The target is a TfoX N-terminal domain-containing protein from Verrucomicrobiota, and the binder is a nanobody, a single antibody domain that makes contact largely through three loops, CDR1 to CDR3. Every structure and every effect on binding described here was computed, not measured in a laboratory. Residues are numbered sequentially along each chain, not by an antibody scheme.

Target sequence: MRDIPFGKTIKIHPLAWLWEPLEGDPSFMLRSMFGGKAAYLDGKLMLFFFKGEESEWRGMCVCTGHEHHESLIADFPALAPHPVLPKWLYLQEEHERFESVAEKIVALARRRDPRLGVIGKPRRKRGKGKRTAERSAPGRRTRRGRDL

Starting binder sequence: DVQLVESGGGLVQPGGSLRLSCAASGRTFSELTFGWFRQAPGKAREFVVAIDEDGNTLDAVSLEGRFTISRDNAKNTVYLQINSLRPEDTAVYYCASAPPSNAMRFLFSGERGYWGQGTLVTVSS

The predicted pose of the binder on its target:
């Protein structure tokens, strides 16, 4: 059930169909960051979905470490180290096998393949008092009220 | 346009710490994504760490958490705290920024971002 203000248009992420199979998982969390969507399972950042205006800047990153690159690329030759974030593997949306490869990778994440997932970066300036309540009510309302 | 001025570089000993600053001006600071990049002699520029307008951070995992970005919106300043410095951290460090709509392109390619002139960090015994 969406609590959408009357008369507003909601933009649907073009890759939302990829993370939809994860939404039933009790540990699933989706966070907006850096203009994209970060998908977490069990508190680990598993996948990052990004969109740009150009098709070569739309796709999915597999959040992993260098030690897993060789085996993941062997299983999925469409993956390559990201050219700027080389720890992550990158699948371009324009790749001819994007849909089939991305679906298989999401299935790996759902099964908790040990090669997927990195510890999420919590807020560095973690003071006391910050709680999970801030996650459930983005900005408008927190447990502390006007946390403006 | 955004103007970025880095400061705080210098010569440090291995194992030491250093805090770099990046003063930003020209546009609404609170709406920008910021990143730190570095370029060692003879190497390509590489991503170090970034912070978005909501305070989420992303860092190069190979740096093992030794690099911490923070932002102070009241001072229009971004910081990079570098701990446990190693000789391989010697590089020119660049502050850069982009609007949120360009954040992933900026992080992935360095394109369409605003760049400072860099500040040199030298780690030597």
């Amino acid at each position: 059930m969406r609590d959408i203000p009357f008369g507003k248009t909601i933009k649907i992420h073009p890759l939302a169909w990829l993370w939809e199979p994860l939404e039933g998982d009790p540990s699933f969390m989706l966070r907006s960051m850096f203009g994209g969507k970060a998908a977490y399972l069990d508190g680990k950042l598993m996948l990052f979905f990004f969109k740009g205006e150009e098709s070569e800047w739309r796709g999915m990153c597999v959040c992993t470490g260098h030690e897993h690159h060789e085996s993941l690329i062997a299983d999925f030759p469409a993956l390559a180290p990201h050219p700027v974030l080389p720890k992550w593997l990158y699948l371009q949306e324009e790749h001819e096998r994007f849909e089939s490869v991305a679906e298989k990778i999401v299935a790996l994440a759902r099964r908790r393949d040990p090669r997927l997932g990195v510890i999420g970066k919590p807020r560095r300036k973690r003071g006391k008092g910050k709680r999970t309540a801030e996650r459930s009510a983005p900005g408008r309302r927190t447990r502390r009220g006007r946390d403006l | 346009d955004v103007q970025l001025v880095e400061s705080g570089g210098g010569l440090v000993q291995p194992g030491g710490s250093l805090r770099l600053s990046c003063a930003a001006s020209g546009r609404t600071f609170s709406e920008l994504t910021f990143g730190w990049f570095r370029q060692a002699p003879g190497k390509a520029r590489e991503f170090v760490v970034a912070i978005d307008e909501d305070g989420n951070t992303l860092d190069a995992v190979s740096l093992e958490g030794r690099f911490t970005i923070s932002r102070d919106n009241a001072k229009n300043t971004v910081y990079l705290q570098i701990n446990s410095l190693r000789p391989e951290d010697t590089a020119v460090y660049y502050c850069a920024s982009a609007p949120p709509s360009n954040a992933m392109r900026f992080l992935f390619s360095g394109e369409r971002g605003y760049w400072g002139q860099g500040t040199l960090v030298t780690v030597s015994s």

In the modelled complex, the starting nanobody sat over the target's F34. Binder T33 in CDR1, A50, D52 and L58 in CDR2, and A103, M104 and L107 in CDR3 all packed against that ring. The side chains of binder D52 and N56 hydrogen-bonded to the target's backbone at F34 and S32. Further along CDR3, binder F108 lay among target F50, W57, H82, V84 and L85, while binder R105 formed a salt bridge with target E54. At the other edge, binder D59 paired with target K121.

The first mutation was D to H at position 54, in CDR2, where the aspartate had no steady contact with the target. The mutant was predicted to bind more tightly than the starting design, so it became the parent sequence. H54 now packed against target S32, and after a shift in the pose, binder R112 formed salt bridges with target E53 and E54. The larger side chain probably helped by reaching a surface that the aspartate had missed.

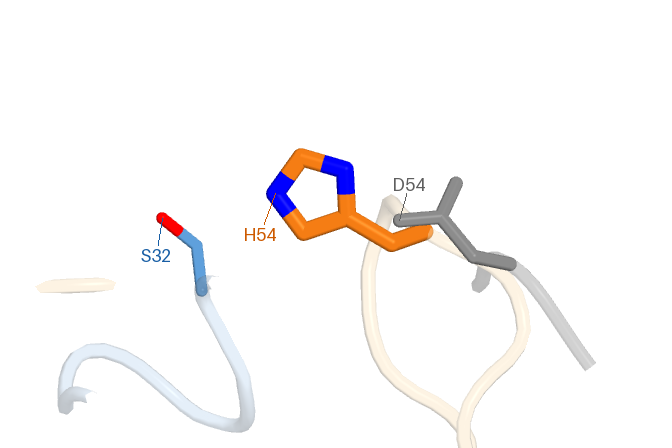
D to H at position 54, with the old side chain in gray, the new one in orange and target S32 in blue. Here and below, any dashes link polar atoms that lie close in one sampled model; only those that persist from model to model count as bonds in the text.

The second mutant combined T to V at position 33 in CDR1 with L to I at position 107 in CDR3. Both original residues packed on target F34. The pair outperformed its parent in silico and was carried forward. Both new side chains still packed on F34, though the pose shifted. Valine is less polar than threonine, which may suit an aromatic neighbor, but the two contributions cannot be separated.

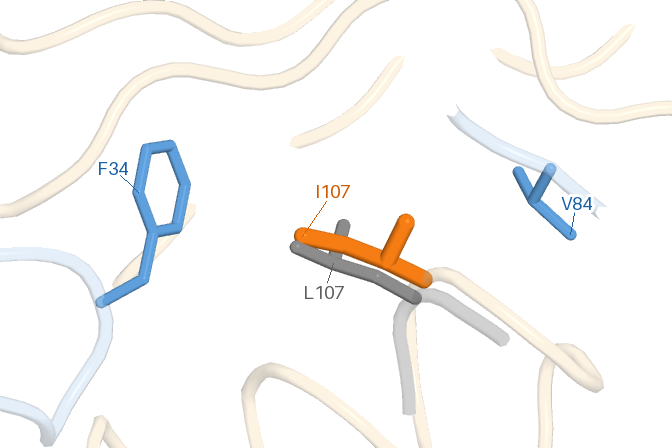
L to I at position 107, shown with target F34 and V84.

Next came D to Y at position 52 and R at position 59 in place of D, both in CDR2. D52 hydrogen-bonded through its side chain to the backbone of target F34 and packed on its ring; D59 at this stage made only slight contact with target L85. The double mutant was predicted to bind far more weakly, and the parent sequence stayed. The model gave no trustworthy placement for it, so no new contacts can be read. Losing the D52 hydrogen bond is one plausible cause, but the reversed charge at position 59 may also have mattered.

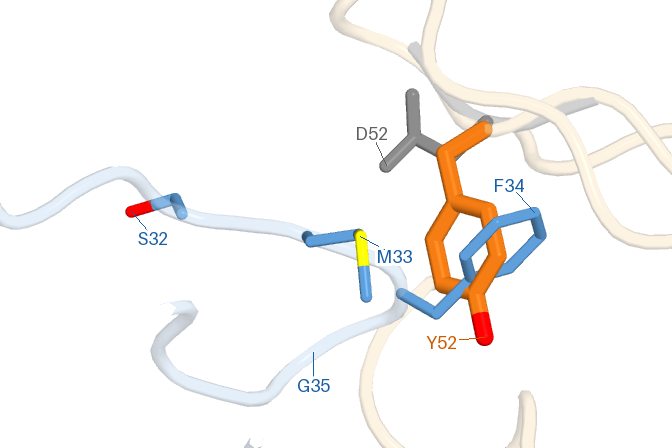
D to Y at position 52, laid onto the earlier design's pose, with target S32, M33, F34 and G35.

The fourth mutant carried A to K at position 50 in CDR2, where the small alanine packed on target F34, and S to Y at position 101 in CDR3, where the serine lightly touched target E53. This pair was predicted to be strongly deleterious and was dropped. Again the predicted placement was too uncertain to interpret. A long, charged lysine is probably a poor replacement for alanine against an aromatic ring, though the tyrosine could share the blame.

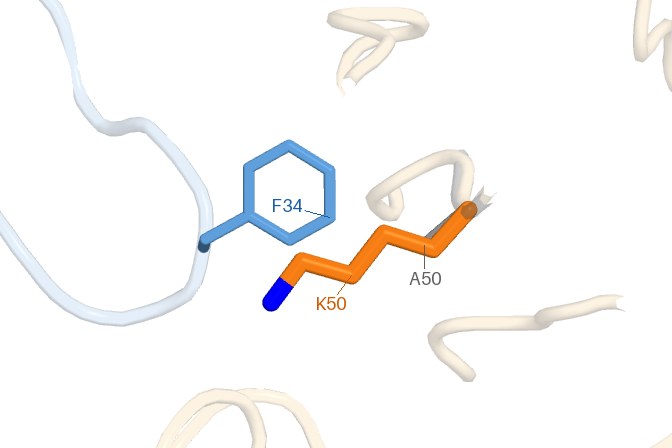
A to K at position 50, laid onto the earlier design's pose, with target F34.

Then N to W at position 56 was paired with P to Y at position 100. N56, in CDR2, hydrogen-bonded to the backbone of target S32 and packed on target M33; P100, in CDR3, grazed target F34 and G35. In silico, the mutant greatly underperformed the parent, which was kept. W56 packed on target R31, M33 and Y40, while Y100 found no steady partner. The pose shifted, and binder V33, F47 and H54 lost packing contacts. Tryptophan's bulk probably did not make up for asparagine's hydrogen bond, but the proline change was not tested alone.

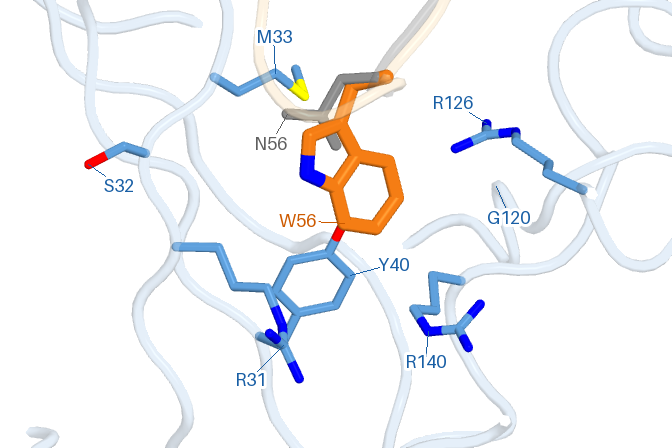
N to W at position 56, with the old binder laid onto the new pose, near target R31, S32, M33, Y40, G120, R126 and R140.

The sixth mutant changed neighbors in CDR3: F to W at position 108 and S to T at position 109. F108 packed on target W57 and H82, and S109 had no steady contact. The mutant was predicted to bind better and became the new parent. W108 now packed on target F50, W57, H82, P83 and Y90, and T109 packed on W57. The larger aromatic surface of tryptophan likely suited this pocket of rings and proline, with threonine's extra methyl perhaps adding to it.

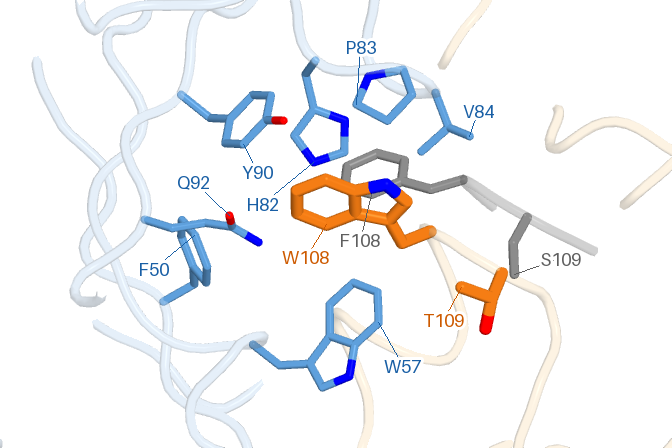
F to W at position 108 and S to T at position 109, with target F50, W57, H82, P83, V84, Y90 and Q92.

A single mutation followed at the same spot, T to D at position 109, replacing the threonine that packed on target W57. The mutant was predicted to bind worse, so T109 remained. D109 only skimmed W57, and neighboring W108 lost its contact with target F50. A charged carboxylate is likely a poorer partner for a tryptophan ring than threonine's methyl group.

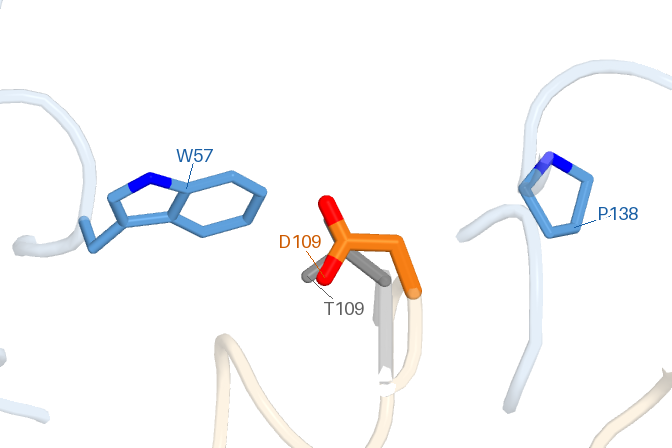
T to D at position 109, with the old binder laid onto the new pose, near target W57 and P138.

R to A at position 112, also in CDR3, removed an arginine that formed salt bridges with target E53 and E54. It was predicted to be neutral, and the parent was retained. A112 made no steady contact. The lost salt bridges evidently counted for little in the prediction, perhaps because pulling charges out of water offsets much of their gain.

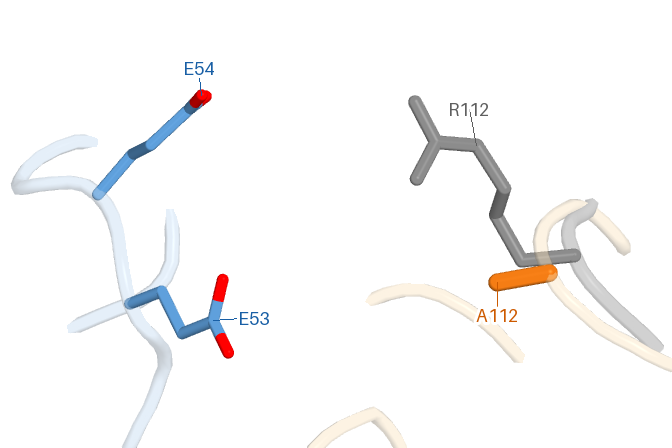
R to A at position 112, with target E53 and E54.

The ninth mutant replaced M with L at position 104, where the CDR3 methionine packed on target F48 and F50. It was predicted to bind more weakly, and M104 stayed. Yet L104 packed on the same two phenylalanines, so the listed contacts do not explain the drop. Methionine's longer, more flexible chain may simply fit better.

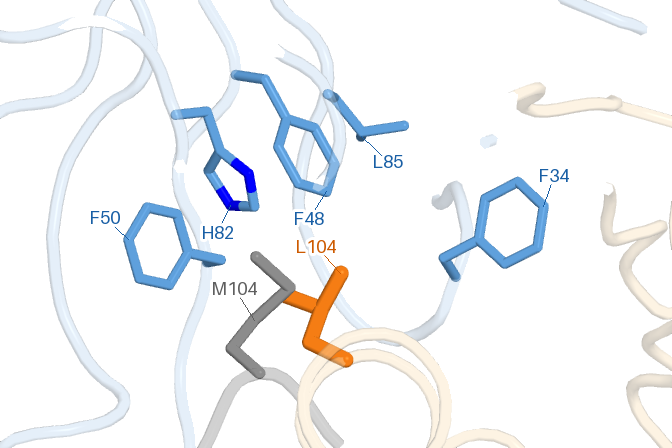
M to L at position 104, with target F34, F48, F50, H82 and L85.

D to S at position 52 was then joined to R to S at position 112. D52 still held the backbone of target F34 and packed on its ring, while R112 bridged target E53 and E54. The mutant was predicted to bind much more weakly and was rejected. S52 packed on target M33 and F34 but lost the hydrogen bond, as did binder N56 to the backbone of S32; S112 had no steady contact. Because removing the R112 side chain had been neutral, suspicion falls on position 52, where serine is shorter and uncharged.

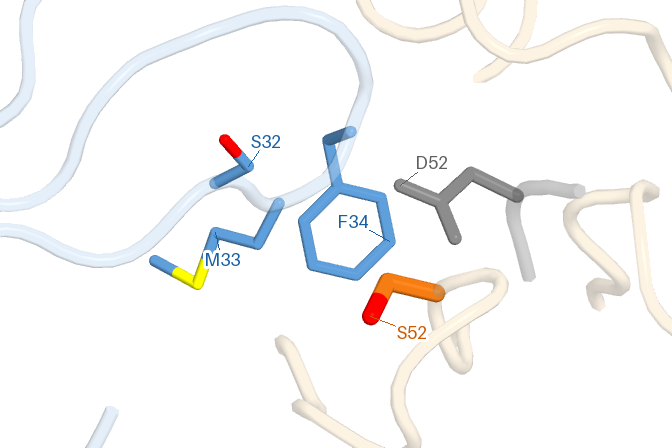
D to S at position 52, with target S32, M33 and F34.

Position 107 returned with I to G, taking away a side chain that packed on target F34. This lone mutation was predicted to be severely deleterious, leaving the parent unchanged. G107 only brushed F34, the pose shifted, and W108 lost contact with target H82, P83 and Y90. Glycine has no side chain to bury against F34, and its flexibility may also have loosened the loop.

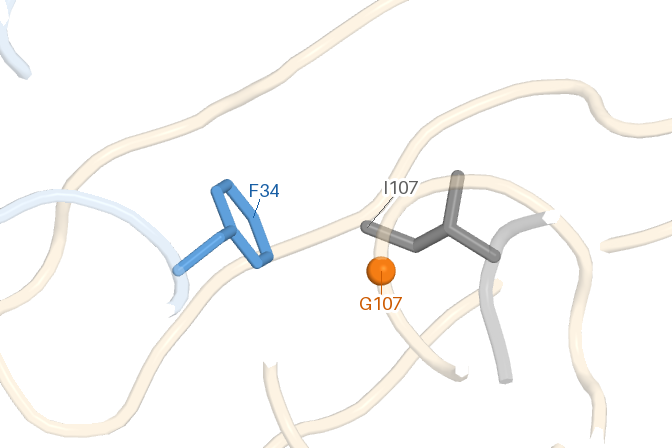
I to G at position 107, with the old binder laid onto the new pose, near target F34.

The twelfth mutant paired T to Y at position 57 in CDR2 with N to H at position 102 in CDR3. T57 lightly touched target F34, and N102 lightly touched target E53. The mutant outperformed its parent in silico and replaced it. Y57 packed on target K121 and R124, while H102 touched E53 no more firmly than before. Nearby, the backbones of binder E53 and G55 gained hydrogen bonds to target R126 and R124, and H54 packed on target R123. An aromatic ring can sit favorably beside positive charges, which may explain part of the gain, though histidine's share is unknown.

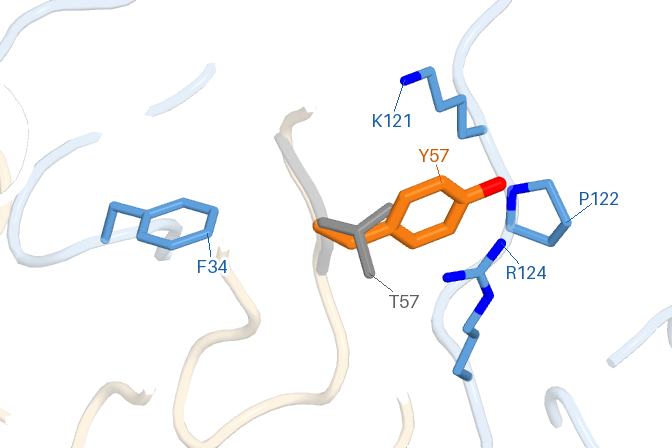
T to Y at position 57, with the old binder laid onto the new pose, near target F34, K121, P122 and R124.

N to F at position 56 came with W to L at position 108. N56 now hydrogen-bonded to target R123 as well as to the backbone of S32, and it packed on M33 and R123; W108 packed on target F50, W57, H82, P83, Y90 and Q92. The pair was predicted to bind far worse, and neither mutation was kept. F56 packed on target R31, M33, K121 and P122, while L108 kept W57 and H82, gained V84 and lost the rest. Phenylalanine cannot replace asparagine's side-chain hydrogen bonds, and leucine offers less surface than tryptophan; either loss could have contributed.

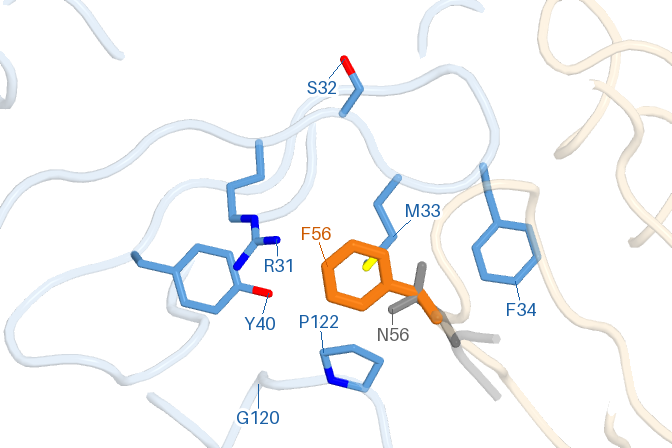
N to F at position 56, with target R31, S32, M33, F34, Y40, G120 and P122.

The next pair was L to F at position 58 in CDR2, where leucine packed on target F34, L85 and W88, and A to D at position 103 in CDR3, where alanine packed on F34. A large predicted loss followed, and the parent stood. F58 packed on target M33 and F34 but left L85 and W88, while D103 only grazed F34 and G35. The pose shifted, and several CDR2 contacts with the target's arginines disappeared. A charged aspartate probably suits the F34 ring poorly, but the effects of the two mutations remain tangled.

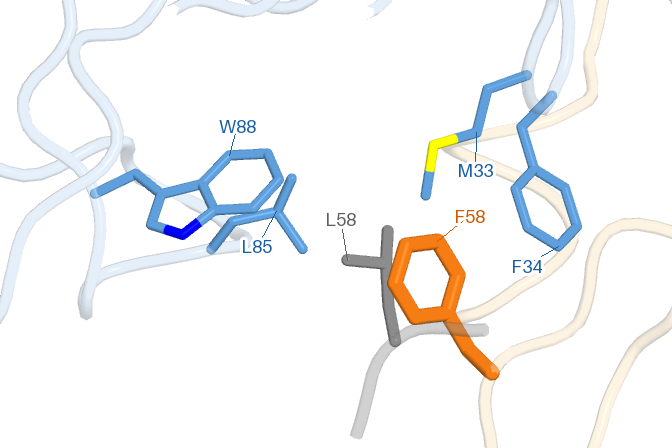
L to F at position 58, with target M33, F34, L85 and W88.

Position 58 changed again, L to R, alongside R to W at position 105. L58 had the same three hydrophobic partners as before; R105, in CDR3, bridged target E54 and packed on W57. This mutant greatly underperformed in silico and was discarded. R58 kept only F34, W105 kept W57 but not the salt bridge, and W108 shifted away from target P83 and Y90. Arginine's charge is a likely mismatch for the hydrophobic patch, and tryptophan cannot pair with a glutamate's charge.

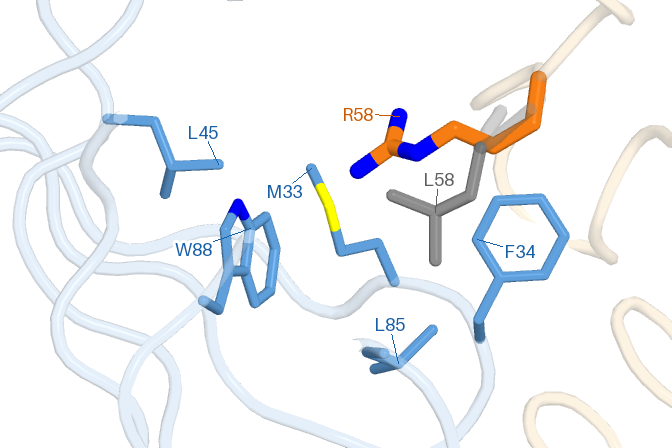
L to R at position 58, with target M33, F34, L45, L85 and W88.

The sixteenth mutant joined Y to L at position 57, where tyrosine packed on target K121 and R124, to R to G at position 105, the partner of target E54 and W57. It was predicted to bind far more weakly, so both original residues stayed. L57 merely touched target M33 and F34, and G105 barely reached W57. Hydrogen bonds from binder E53, G55 and N56 to the target's arginines were lost too. Leucine lacks an aromatic ring and glycine lacks a charge, but the pair does not show which mattered more.

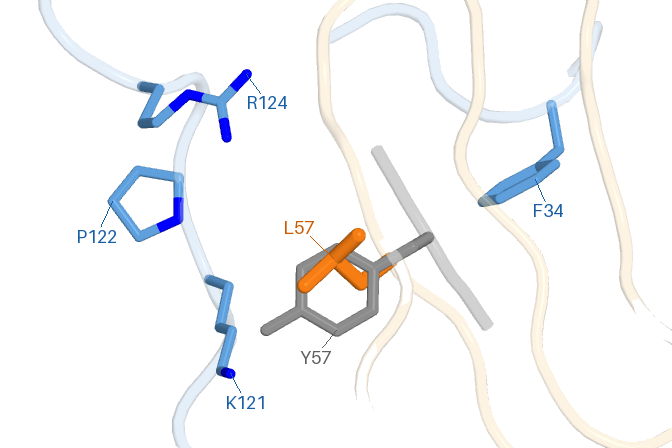
Y to L at position 57, with target F34, K121, P122 and R124.

The last mutant combined A to R at position 50, replacing the alanine against target F34, with R to S at position 105, replacing the arginine that bridged E54 and packed on W57. It was predicted to be highly deleterious and was not adopted. The nanobody took a different pose, in which R50 had no steady contact and S105 hydrogen-bonded to target E54 and W57. A long, charged side chain at position 50 probably could not keep alanine's close fit, although the loss of R105 may also have counted.

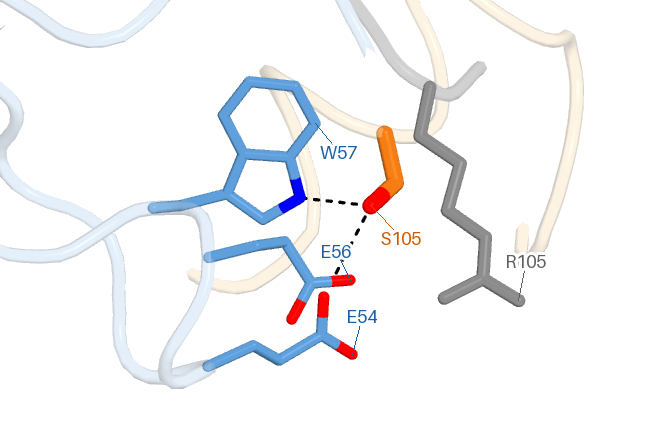
R to S at position 105, with the old binder laid onto the new pose, near target E54, E56 and W57.

The overall best was therefore the twelfth mutant, which carries seven mutations relative to the start (T33V, D54H, T57Y, N102H, L107I, F108W and S109T) and is predicted to bind far better than the starting design.

Final binder sequence: DVQLVESGGGLVQPGGSLRLSCAASGRTFSELVFGWFRQAPGKAREFVVAIDEHGNYLDAVSLEGRFTISRDNAKNTVYLQINSLRPEDTAVYYCASAPPSHAMRFIWTGERGYWGQGTLVTVSS

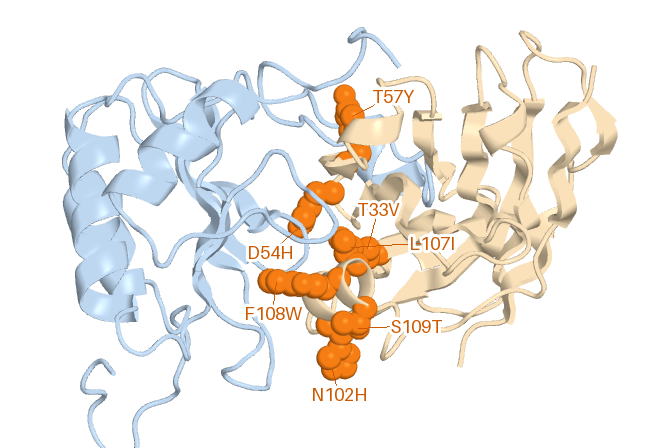
The whole final complex, with the target in pale blue, the binder in pale orange and the side chains that differ from the start as orange spheres.

Taken together, the predictions favor a binder that closes around target F34 with small or hydrophobic side chains: valine at 33, alanine at 50 and 103, leucine at 58 and isoleucine at 107. Only the glycine at 107 was shown to be harmful alone; charged residues at 50, 58 and 103 failed in pairs, but are best avoided. Beside F34, the predictions favor aspartate at 52 and asparagine at 56, whose side chains hydrogen-bond to the target's backbone. Both replacements tried at each position came in strongly weakened pairs.

For the pocket formed by target F50, W57, H82, P83 and Y90, they favor a broad aromatic at 108, tryptophan over phenylalanine, with methionine at 104 and threonine rather than aspartate at 109. Arginine at 105 suits target E54 and W57; tryptophan, glycine and serine there all appeared in failed pairs. The salt bridges of R112 look dispensable. Along the target's basic stretch from K121 to K128, tyrosine at 57 and histidine at 54 look favorable, together with backbone hydrogen bonds from CDR2. The broadest caution is that a new contact does not guarantee a gain: several bulky replacements found partners yet were predicted to bind much more weakly.